# Reading an antibody interface with a DUF1858 domain-containing protein

The starting design is an antibody Fv that sits against a largely helical patch of a DUF1858 domain-containing protein from the Terrabacteria group.

Target: MKKTIDLKMTVNEIVKAYPEVAEIMKELGFENITDPKMIATVGRFMTIEKGAAMKKIDLDKIKETFKERGFEIK

Starting design: VH: QVQLVQSGAEVKKPGASVKVSCKASGYTFLDYGIHWVRQAPGQGLEWMGRIVTFVGKTKYAPRLQDRVTMTRDTSTSTVYMELSSLRSEDTAVYYCARFDFSYLTLDYWGQGTTVTVSS VL: DVVMTQSPLSLPVTLGQPASISCKSSQSLLLMKEPVSLNWFQQRPGQSPRRLIYEASTRASGVPDRFSGSGSGTDFTLKISRVEAEDVGVYYCMQISLDLSTFGQGTRLEIK

In silico complex, binder last:
Amino acid sequence: MKKTIDLKMTVNEIVKAYPEVAEIMKELGFENITDPKMIATVGRFMTIEKGAAMKKIDLDKIKETFKERGFEIK
Amino acid sequence: QVQLVQSGAEVKKPGASVKVSCKASGYTFLDYGIHWVRQAPGQGLEWMGRIVTFVGKTKYAPRLQDRVTMTRDTSTSTVYMELSSLRSEDTAVYYCARFDFSYLTLDYWGQGTTVTVSS
Amino acid sequence: DVVMTQSPLSLPVTLGQPASISCKSSQSLLLMKEPVSLNWFQQRPGQSPRRLIYEASTRASGVPDRFSGSGSGTDFTLKISRVEAEDVGVYYCMQISLDLSTFGQGTRLEIK
Repeated sequence: MKKTIDLKMTVNEIVKAYPEVAEIMKELGFENITDPKMIATVGRFMTIEKGAAMKKIDLDKIKETFKERGFEIK
Repeated sequence: QVQLVQSGAEVKKPGASVKVSCKASGYTFLDYGIHWVRQAPGQGLEWMGRIVTFVGKTKYAPRLQDRVTMTRDTSTSTVYMELSSLRSEDTAVYYCARFDFSYLTLDYWGQGTTVTVSS
Repeated sequence: DVVMTQSPLSLPVTLGQPASISCKSSQSLLLMKEPVSLNWFQQRPGQSPRRLIYEASTRASGVPDRFSGSGSGTDFTLKISRVEAEDVGVYYCMQISLDLSTFGQGTRLEIK
């Protein structure tokens, strides 16, 4: 089964489907949102796309990193 | 140092609107939310609503939902609470408080803004 | 829709004696669909509220250890082991979530 993520999904939804994504996001610079308490609360409002804009992280770098880790990006 | 500094006292007539500001400093504004709480003279604390600052999403107390609007300006780290169609019962001290999402708590409070509604 | 009910609403206490304040929720906070935390606040005369307790029993930084919180589900308690003059004020429990949040009515603590 291919692992697929949509950058418009919430962080809560993605980490529920693929728990390893929390660590990948931390490596990419998403420090606060990877805390389980934050995922359970604010992670219901945060998306990778919105978080990248807020933290000024290059969305193309994020896509490349996820593809390197075996994810398809929608 | 975390600070929440609110705008000054307001005197309003019934039917007007009031917009109270809450300027945050000493922390990363978008990492926390803001709650608004009011207190009529001699009365208890009443929760008005909260805003999740990084997305601007709000939740309001049902009693106030048709009259309250909360917004934020991320460039100035400021939250606003606007209450319309003011009545004498809206005379109160209005507080903002910082919302810590991890612990679901209000750890820092503004100094309060007195709004007086009188004819 | 969660109602928080405090008792007593007025609490006269002799200096140095213990005080206990009850807070009961209309629904179990353990069974809510959204995460919820039970908090206690103190409001001294003429001041903004101040956090005492969060997550039912965790004392906030700078709060004296004579304050303690306990409870779970529907029943919560704030205790002051030895009341001091500076403890005069109104105490509020509050259930806090990303959804609706609700205060109790407040308990006025006075020195008799």

Numbering is sequential along each chain. Heavy-chain F54 lies against target V42, M46 and M54, and heavy-chain L30 also meets that last methionine. Heavy-chain V55 and K57 and light-chain L98 gather around target F45. Heavy-chain F101 touches target M38 and V42 and makes a backbone hydrogen bond to target T41. Salt bridges join heavy-chain D31, light-chain E34 and light-chain E55 to target K55, R44 and K37, respectively.

All structures and outcomes here are computed predictions and may not reflect real binding. Each variant is compared with the baseline, the best design so far.

## Light-chain L98V

Problem: Is light-chain L98V predicted to help or hurt?

Solution: Neither. In CDR-L3, leucine touches target T41 and F45, while the shorter valine reaches only T41. Heavy-chain F101 also loses target M38, at no evident cost. The baseline stays.

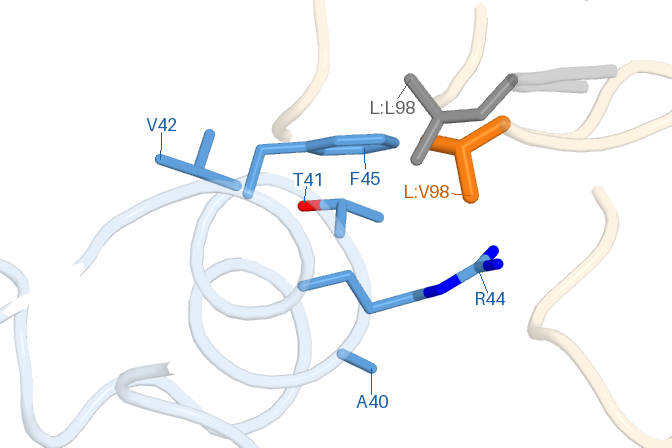
Light-chain L98V near target T41 and F45, with the old side chain gray, the new one orange and target residues blue. The close-ups each come from a single predicted structure, whose polar contacts are dashed; the text follows the consensus of the predictions, so the two can differ.

## Heavy-chain S102Y/light-chain L98V

Problem: Is the predicted effect of heavy-chain S102Y/light-chain L98V on affinity enhancing, neutral or detrimental?

Solution: Enhancing. The CDR-H3 serine only grazes target D35, K37 and M38. Tyrosine hydrogen-bonds to D35, makes a backbone hydrogen bond to K37 and rests against K37 and M38. The valine touches target T41 and F45. Since light-chain L98V alone is neutral, tyrosine probably supplies the gain. Both substitutions enter the baseline.

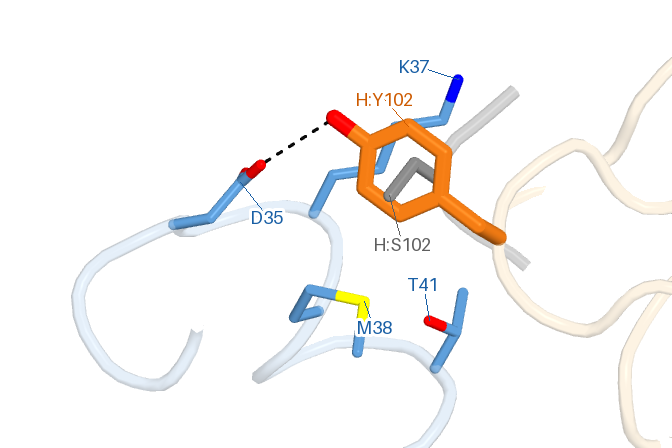
Heavy-chain S102Y near target D35, K37 and M38.

## Light-chain V98S

Problem: Is light-chain V98S expected to bind better than the baseline?

Solution: No, it is a step backward. Valine contacts target T41 and F45, but serine keeps only F45. A small polar side chain probably covers this surface less well. Valine stays.

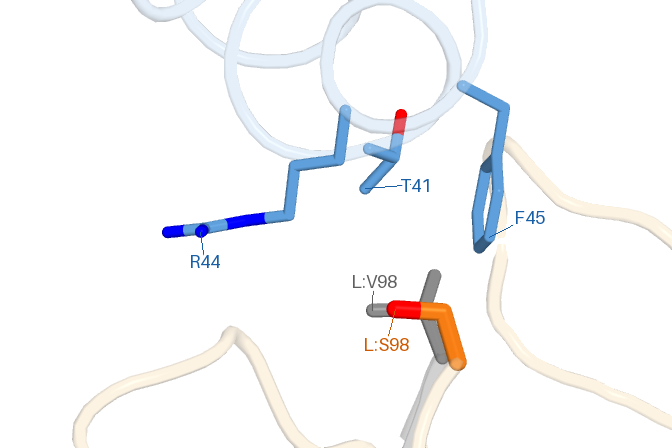
Light-chain V98S beside target T41, R44 and F45.

## Heavy-chain I34M

Problem: Does heavy-chain I34M help or hurt predicted binding?

Solution: It helps. Neither residue at this CDR-H1 position steadily touches the target, and heavy-chain R50 loses its contact with target F45, so the contacts do not explain the gain. Methionine joins the baseline.

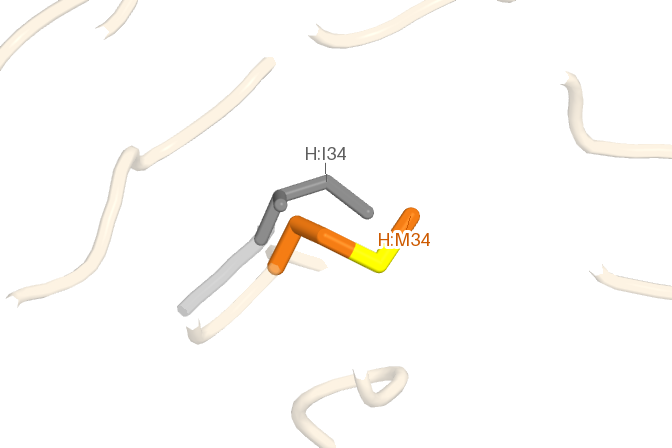
Heavy-chain I34M, with no target residue close enough to draw.

## Heavy-chain F54R/L104F

Problem: Is heavy-chain F54R/L104F enhancing, neutral or detrimental for modelled affinity?

Solution: Strongly detrimental. In the baseline, the CDR-H2 phenylalanine covers target V42, F45, M46 and M54, and the CDR-H3 leucine meets target T41. The variant cannot be placed reliably on the target. Arginine may bring an unwelcome charge to a nonpolar patch, or the new ring may crowd its neighbors, but the two effects cannot be separated. Neither substitution is kept.

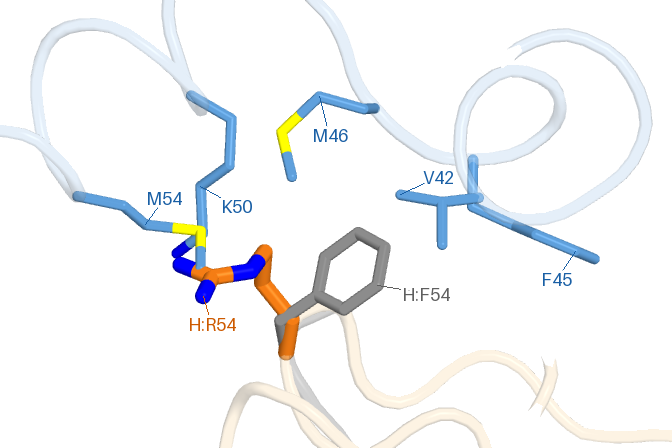
Heavy-chain F54R laid onto the baseline's pose, near target V42, F45, M46 and M54.

## Light-chain P35Q

Problem: Is light-chain P35Q a predicted improvement over the baseline?

Solution: No, it is a step backward. The CDR-L1 proline rests on target A40, whereas glutamine meets target T41, and the salt bridge from light-chain E34 to target R44 disappears. A nonpolar residue may better suit the alanine's methyl group. Proline stays.

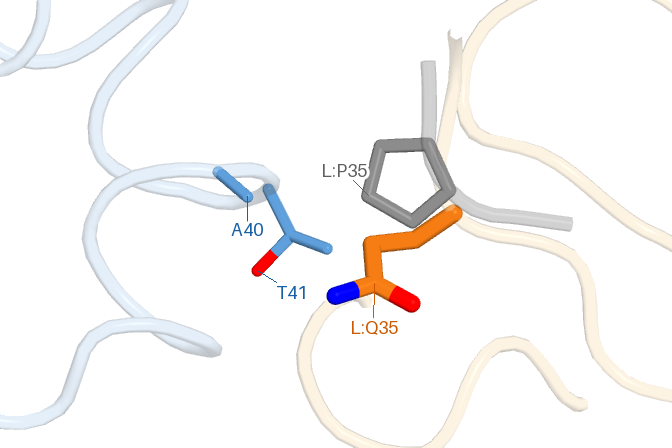
Light-chain P35Q near target A40 and T41.

## Heavy-chain G33A

Problem: Is heavy-chain G33A expected to help or hurt?

Solution: It helps. This CDR-H1 position has no steady contact with the target before or after. Elsewhere, heavy-chain F101 settles against target T41 and F45 and light-chain E34 against target R44, while heavy-chain L104 eases away from T41. Alanine restricts the backbone more than glycine does, so it may help position the neighboring loops. It enters the baseline.

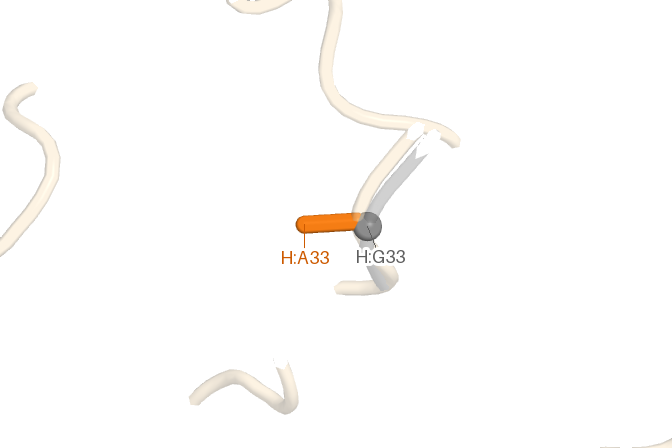
Heavy-chain G33A, with no target residue within drawing distance.

## Heavy-chain F101Y/light-chain K33P

Problem: Is the computed effect of heavy-chain F101Y/light-chain K33P enhancing, neutral or detrimental?

Solution: Neutral. Tyrosine keeps phenylalanine's contacts with target T41 and V42 but trades F45 for M38. Proline makes a backbone hydrogen bond to target R44, which lysine only skims, while light-chain E34 loses its salt bridge there. Gains and losses may cancel, and the baseline stands.

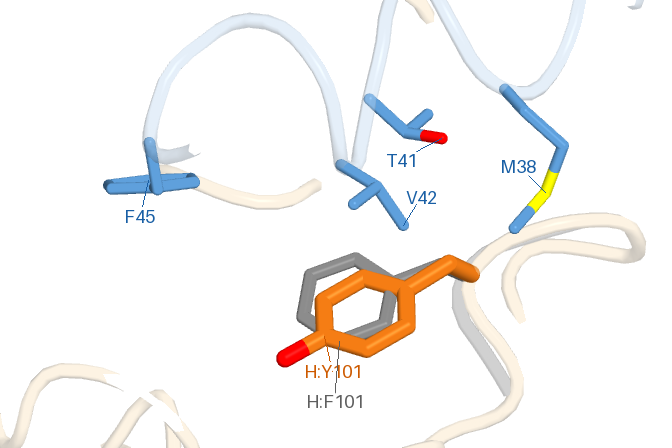
Heavy-chain F101Y among target M38, T41, V42 and F45.

## Heavy-chain L104Y/light-chain E34D

Problem: Does heavy-chain L104Y/light-chain E34D improve on the baseline's predicted binding?

Solution: No, it is a large step backward. Tyrosine presses on target T41, which leucine hardly reaches. Aspartate keeps the salt bridge to target R44 but no longer lies against it. Light-chain P35 loses target A40, and light-chain V98 loses target T41. The bulky ring may displace the light-chain loops, though this pair alone cannot show which substitution is responsible. Both are dropped.

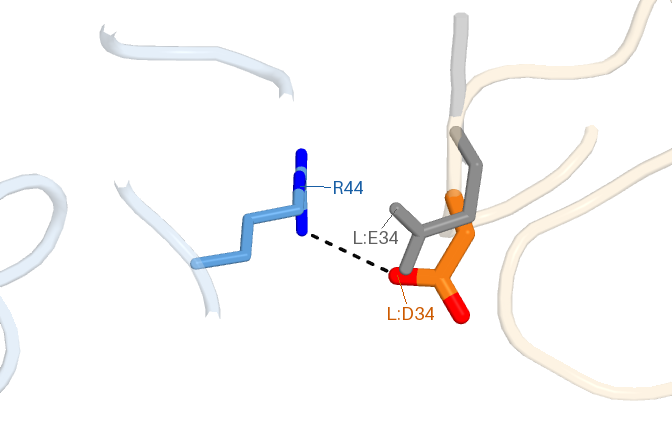
Light-chain E34D beside target R44.

## Heavy-chain Y102N

Problem: Does heavy-chain Y102N help or hurt modelled binding?

Solution: It hurts badly. Tyrosine lies against target K37 and M38. Asparagine still touches M38 but holds K37 only through a backbone hydrogen bond, and heavy-chain F101 loses its backbone bond to target T41. The small amide probably cannot replace the ring's broad surface, so tyrosine stays.

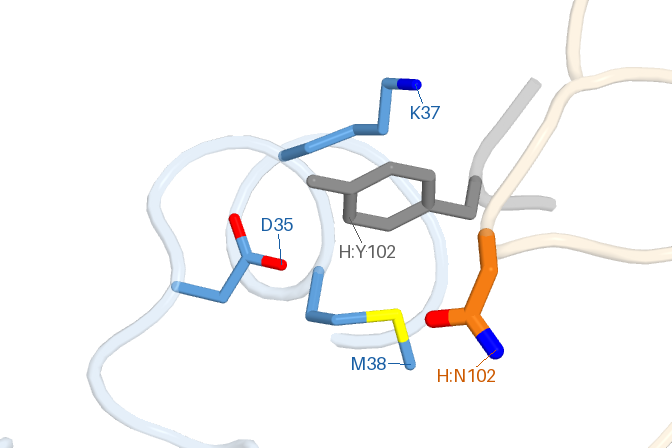
Heavy-chain Y102N near target D35, K37 and M38.

## Light-chain E34K

Problem: Is light-chain E34K enhancing, neutral or detrimental for predicted affinity?

Solution: Neutral. Reversing the charge removes the salt bridge, and lysine only brushes target R44. Light-chain P35 gains contacts with target T41 and R44, which may compensate, or the bridge may simply contribute little. The baseline is unchanged.

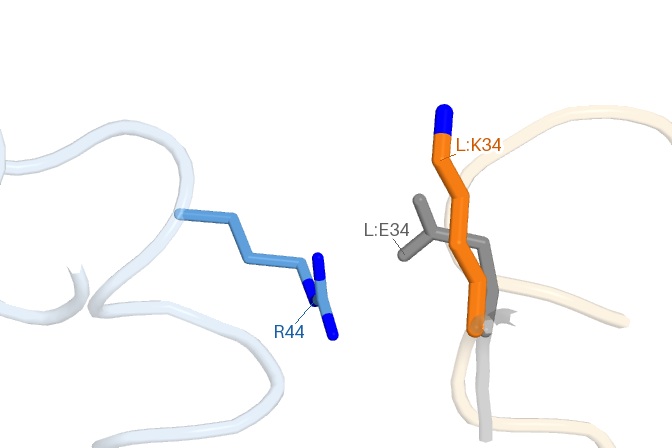
Light-chain E34K beside target R44.

## Heavy-chain Y102D

Problem: Is heavy-chain Y102D expected to improve on the baseline?

Solution: No, it falls far behind. Aspartate makes a backbone hydrogen bond to target K37 but gives up tyrosine's packing against K37 and M38. Heavy-chain F101 also loses target F45 and its backbone bond to target T41. As with serine and asparagine, the missing ring is a likely cause, and a negative charge near the lysine does not make up for it. Tyrosine remains.

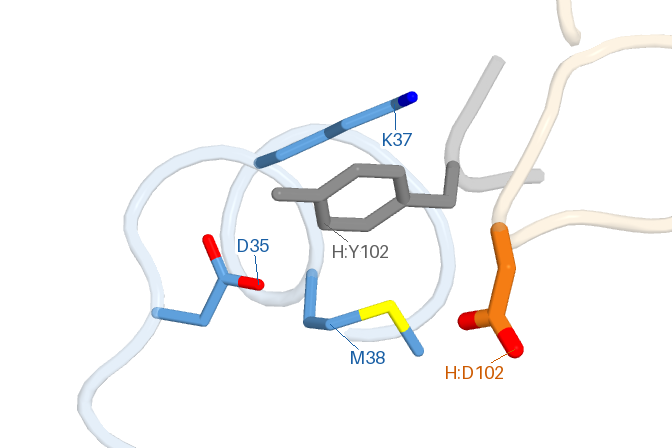
Heavy-chain Y102D near target D35, K37 and M38.

## Light-chain P35L

Problem: Is light-chain P35L predicted to help or hurt?

Solution: Neither. Leucine rests on target A40 as proline does. Light-chain E34 packs less closely against target R44 but keeps its salt bridge. Set beside glutamine, this suggests that nonpolar character matters more here than proline's rigid ring. The baseline stays.

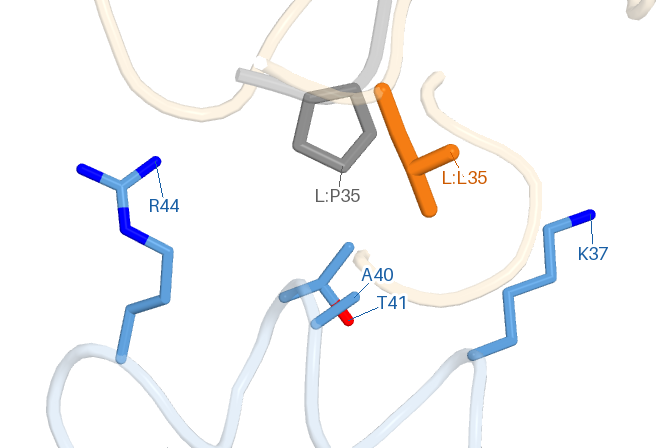
Light-chain P35L near target K37, A40, T41 and R44.

## Light-chain E34D

Problem: Is the modelled effect of light-chain E34D alone enhancing, neutral or detrimental?

Solution: Neutral. The shorter acid still forms the salt bridge to target R44, though it loses glutamate's packing there. This points to heavy-chain L104Y, alone or in combination, as the likely source of the earlier pair's large loss. Glutamate stays.

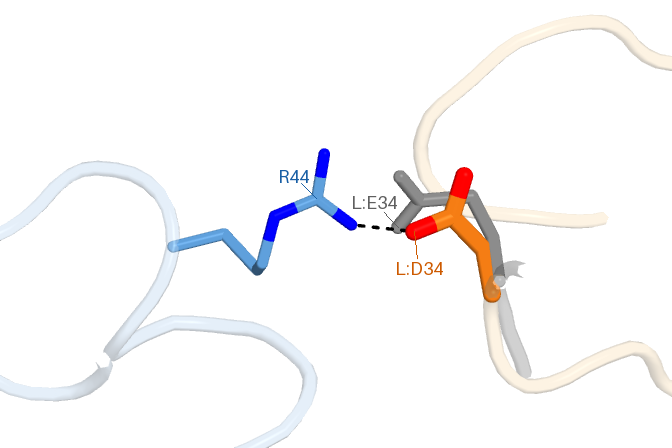
Light-chain E34D next to target R44.

## Heavy-chain F54L/light-chain E55Q

Problem: Is heavy-chain F54L/light-chain E55Q predicted to bind better than the baseline?

Solution: No, it is a step backward. Leucine touches target M46, K50 and M54 but loses V42, F45 and the backbone hydrogen bond to K50. In CDR-L2, uncharged glutamine gives up the salt bridge to target K37, and light-chain E34 also lets go of target R44. Either substitution could account for the loss, and neither is kept.

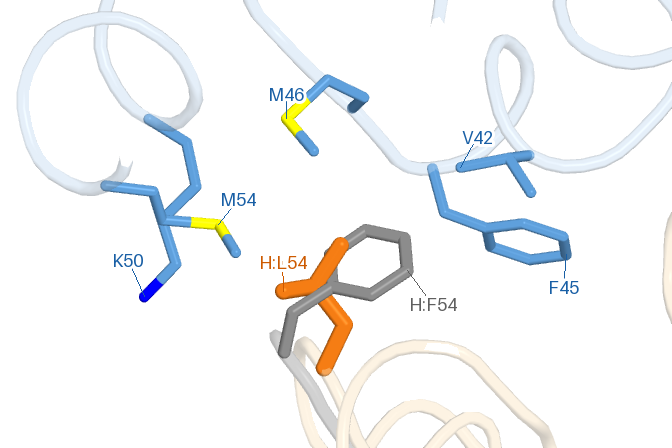
Heavy-chain F54L near target V42, F45, M46, K50 and M54.

## Heavy-chain F54P

Problem: Does heavy-chain F54P help or hurt computed binding?

Solution: Neither. Proline loses target V42 and F45 but keeps M46, M54 and the backbone hydrogen bond to K50. Heavy-chain V55 picks up target F45, while heavy-chain F101 trades it for target M38. The aromatic ring therefore seems dispensable when neighbors adjust. The baseline stands.

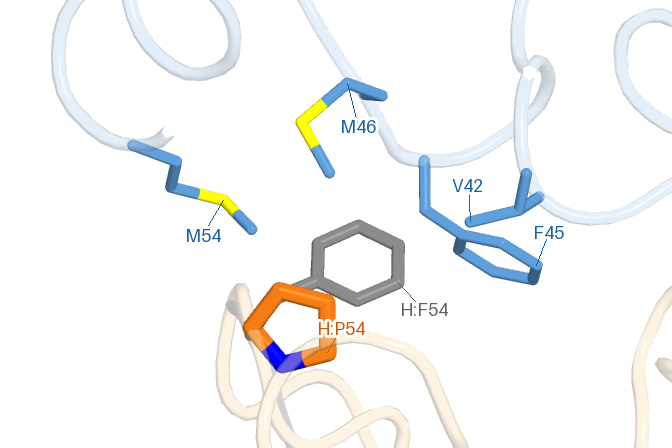
Heavy-chain F54P near target V42, F45, M46 and M54.

## Heavy-chain V55W

Problem: Is heavy-chain V55W enhancing, neutral or detrimental for expected affinity?

Solution: Strongly detrimental. The CDR-H2 valine only skims target F45 and K50, and with tryptophan no reliable arrangement of the complex emerges. Light contact need not mean spare room, and the large indole probably does not fit. Valine stays.

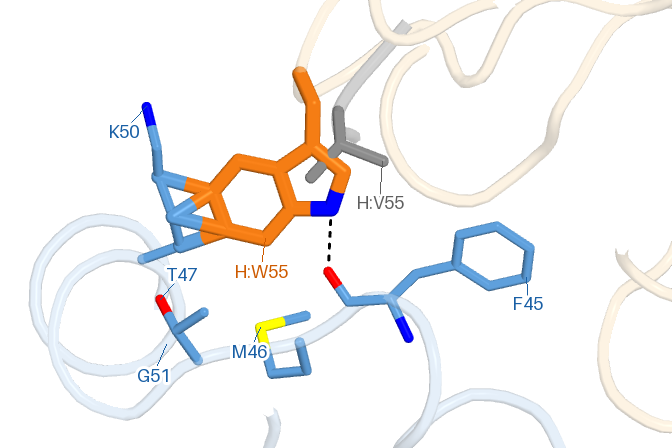
Heavy-chain V55W with target F45, M46, T47, K50 and G51.

## Light-chain V98I

Problem: Is light-chain V98I a predicted improvement over the baseline?

Solution: No, it is on par. Isoleucine keeps target T41 and F45 and also reaches R44, with no evident benefit. Leucine, valine and isoleucine all seem to supply the nonpolar surface that serine lacks. Valine remains.

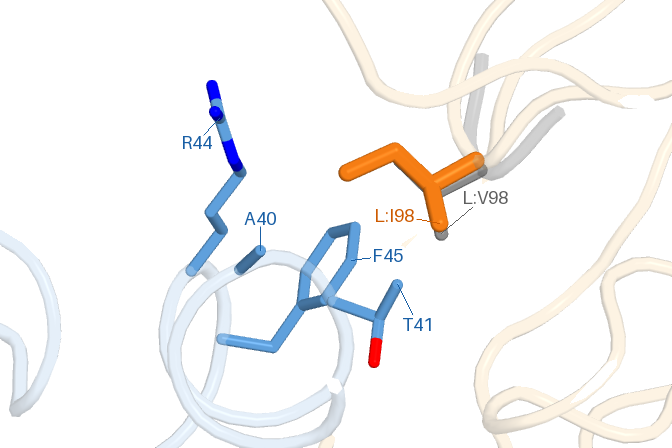
Light-chain V98I near target A40, T41, R44 and F45.

## What the predictions favor

The best design carries heavy-chain G33A/I34M/S102Y and light-chain L98V, and it is predicted to bind far better than the starting design.

Final design: VH: QVQLVQSGAEVKKPGASVKVSCKASGYTFLDYAMHWVRQAPGQGLEWMGRIVTFVGKTKYAPRLQDRVTMTRDTSTSTVYMELSSLRSEDTAVYYCARFDFYYLTLDYWGQGTTVTVSS VL: DVVMTQSPLSLPVTLGQPASISCKSSQSLLLMKEPVSLNWFQQRPGQSPRRLIYEASTRASGVPDRFSGSGSGTDFTLKISRVEAEDVGVYYCMQISVDLSTFGQGTRLEIK

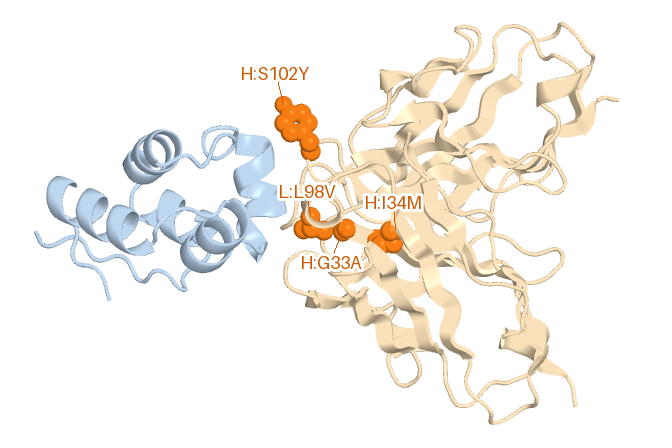
The final complex, with the target pale blue, the binder pale orange and the side chains that differ from the start as orange spheres.

The predictions favor tyrosine at heavy-chain 102, against target K37 and M38, and an aromatic ring at heavy-chain 101, over target T41 and V42. They favor a branched nonpolar residue at light-chain 98 for target T41 and F45, and proline or leucine at light-chain 35 for target A40. Phenylalanine or proline at heavy-chain 54 covers target M46 and M54. Behind the contact surface, alanine and methionine are preferred at heavy-chain 33 and 34.

The salt bridge to target R44 appears optional, while the one from light-chain E55 to target K37 is retained but never tested alone. The predictions disfavor small polar residues at heavy-chain 102 and light-chain 98, glutamine at light-chain 35 and tryptophan at heavy-chain 55. Arginine at heavy-chain 54 and aromatic rings at heavy-chain 104 also look risky, although that evidence comes only from paired substitutions.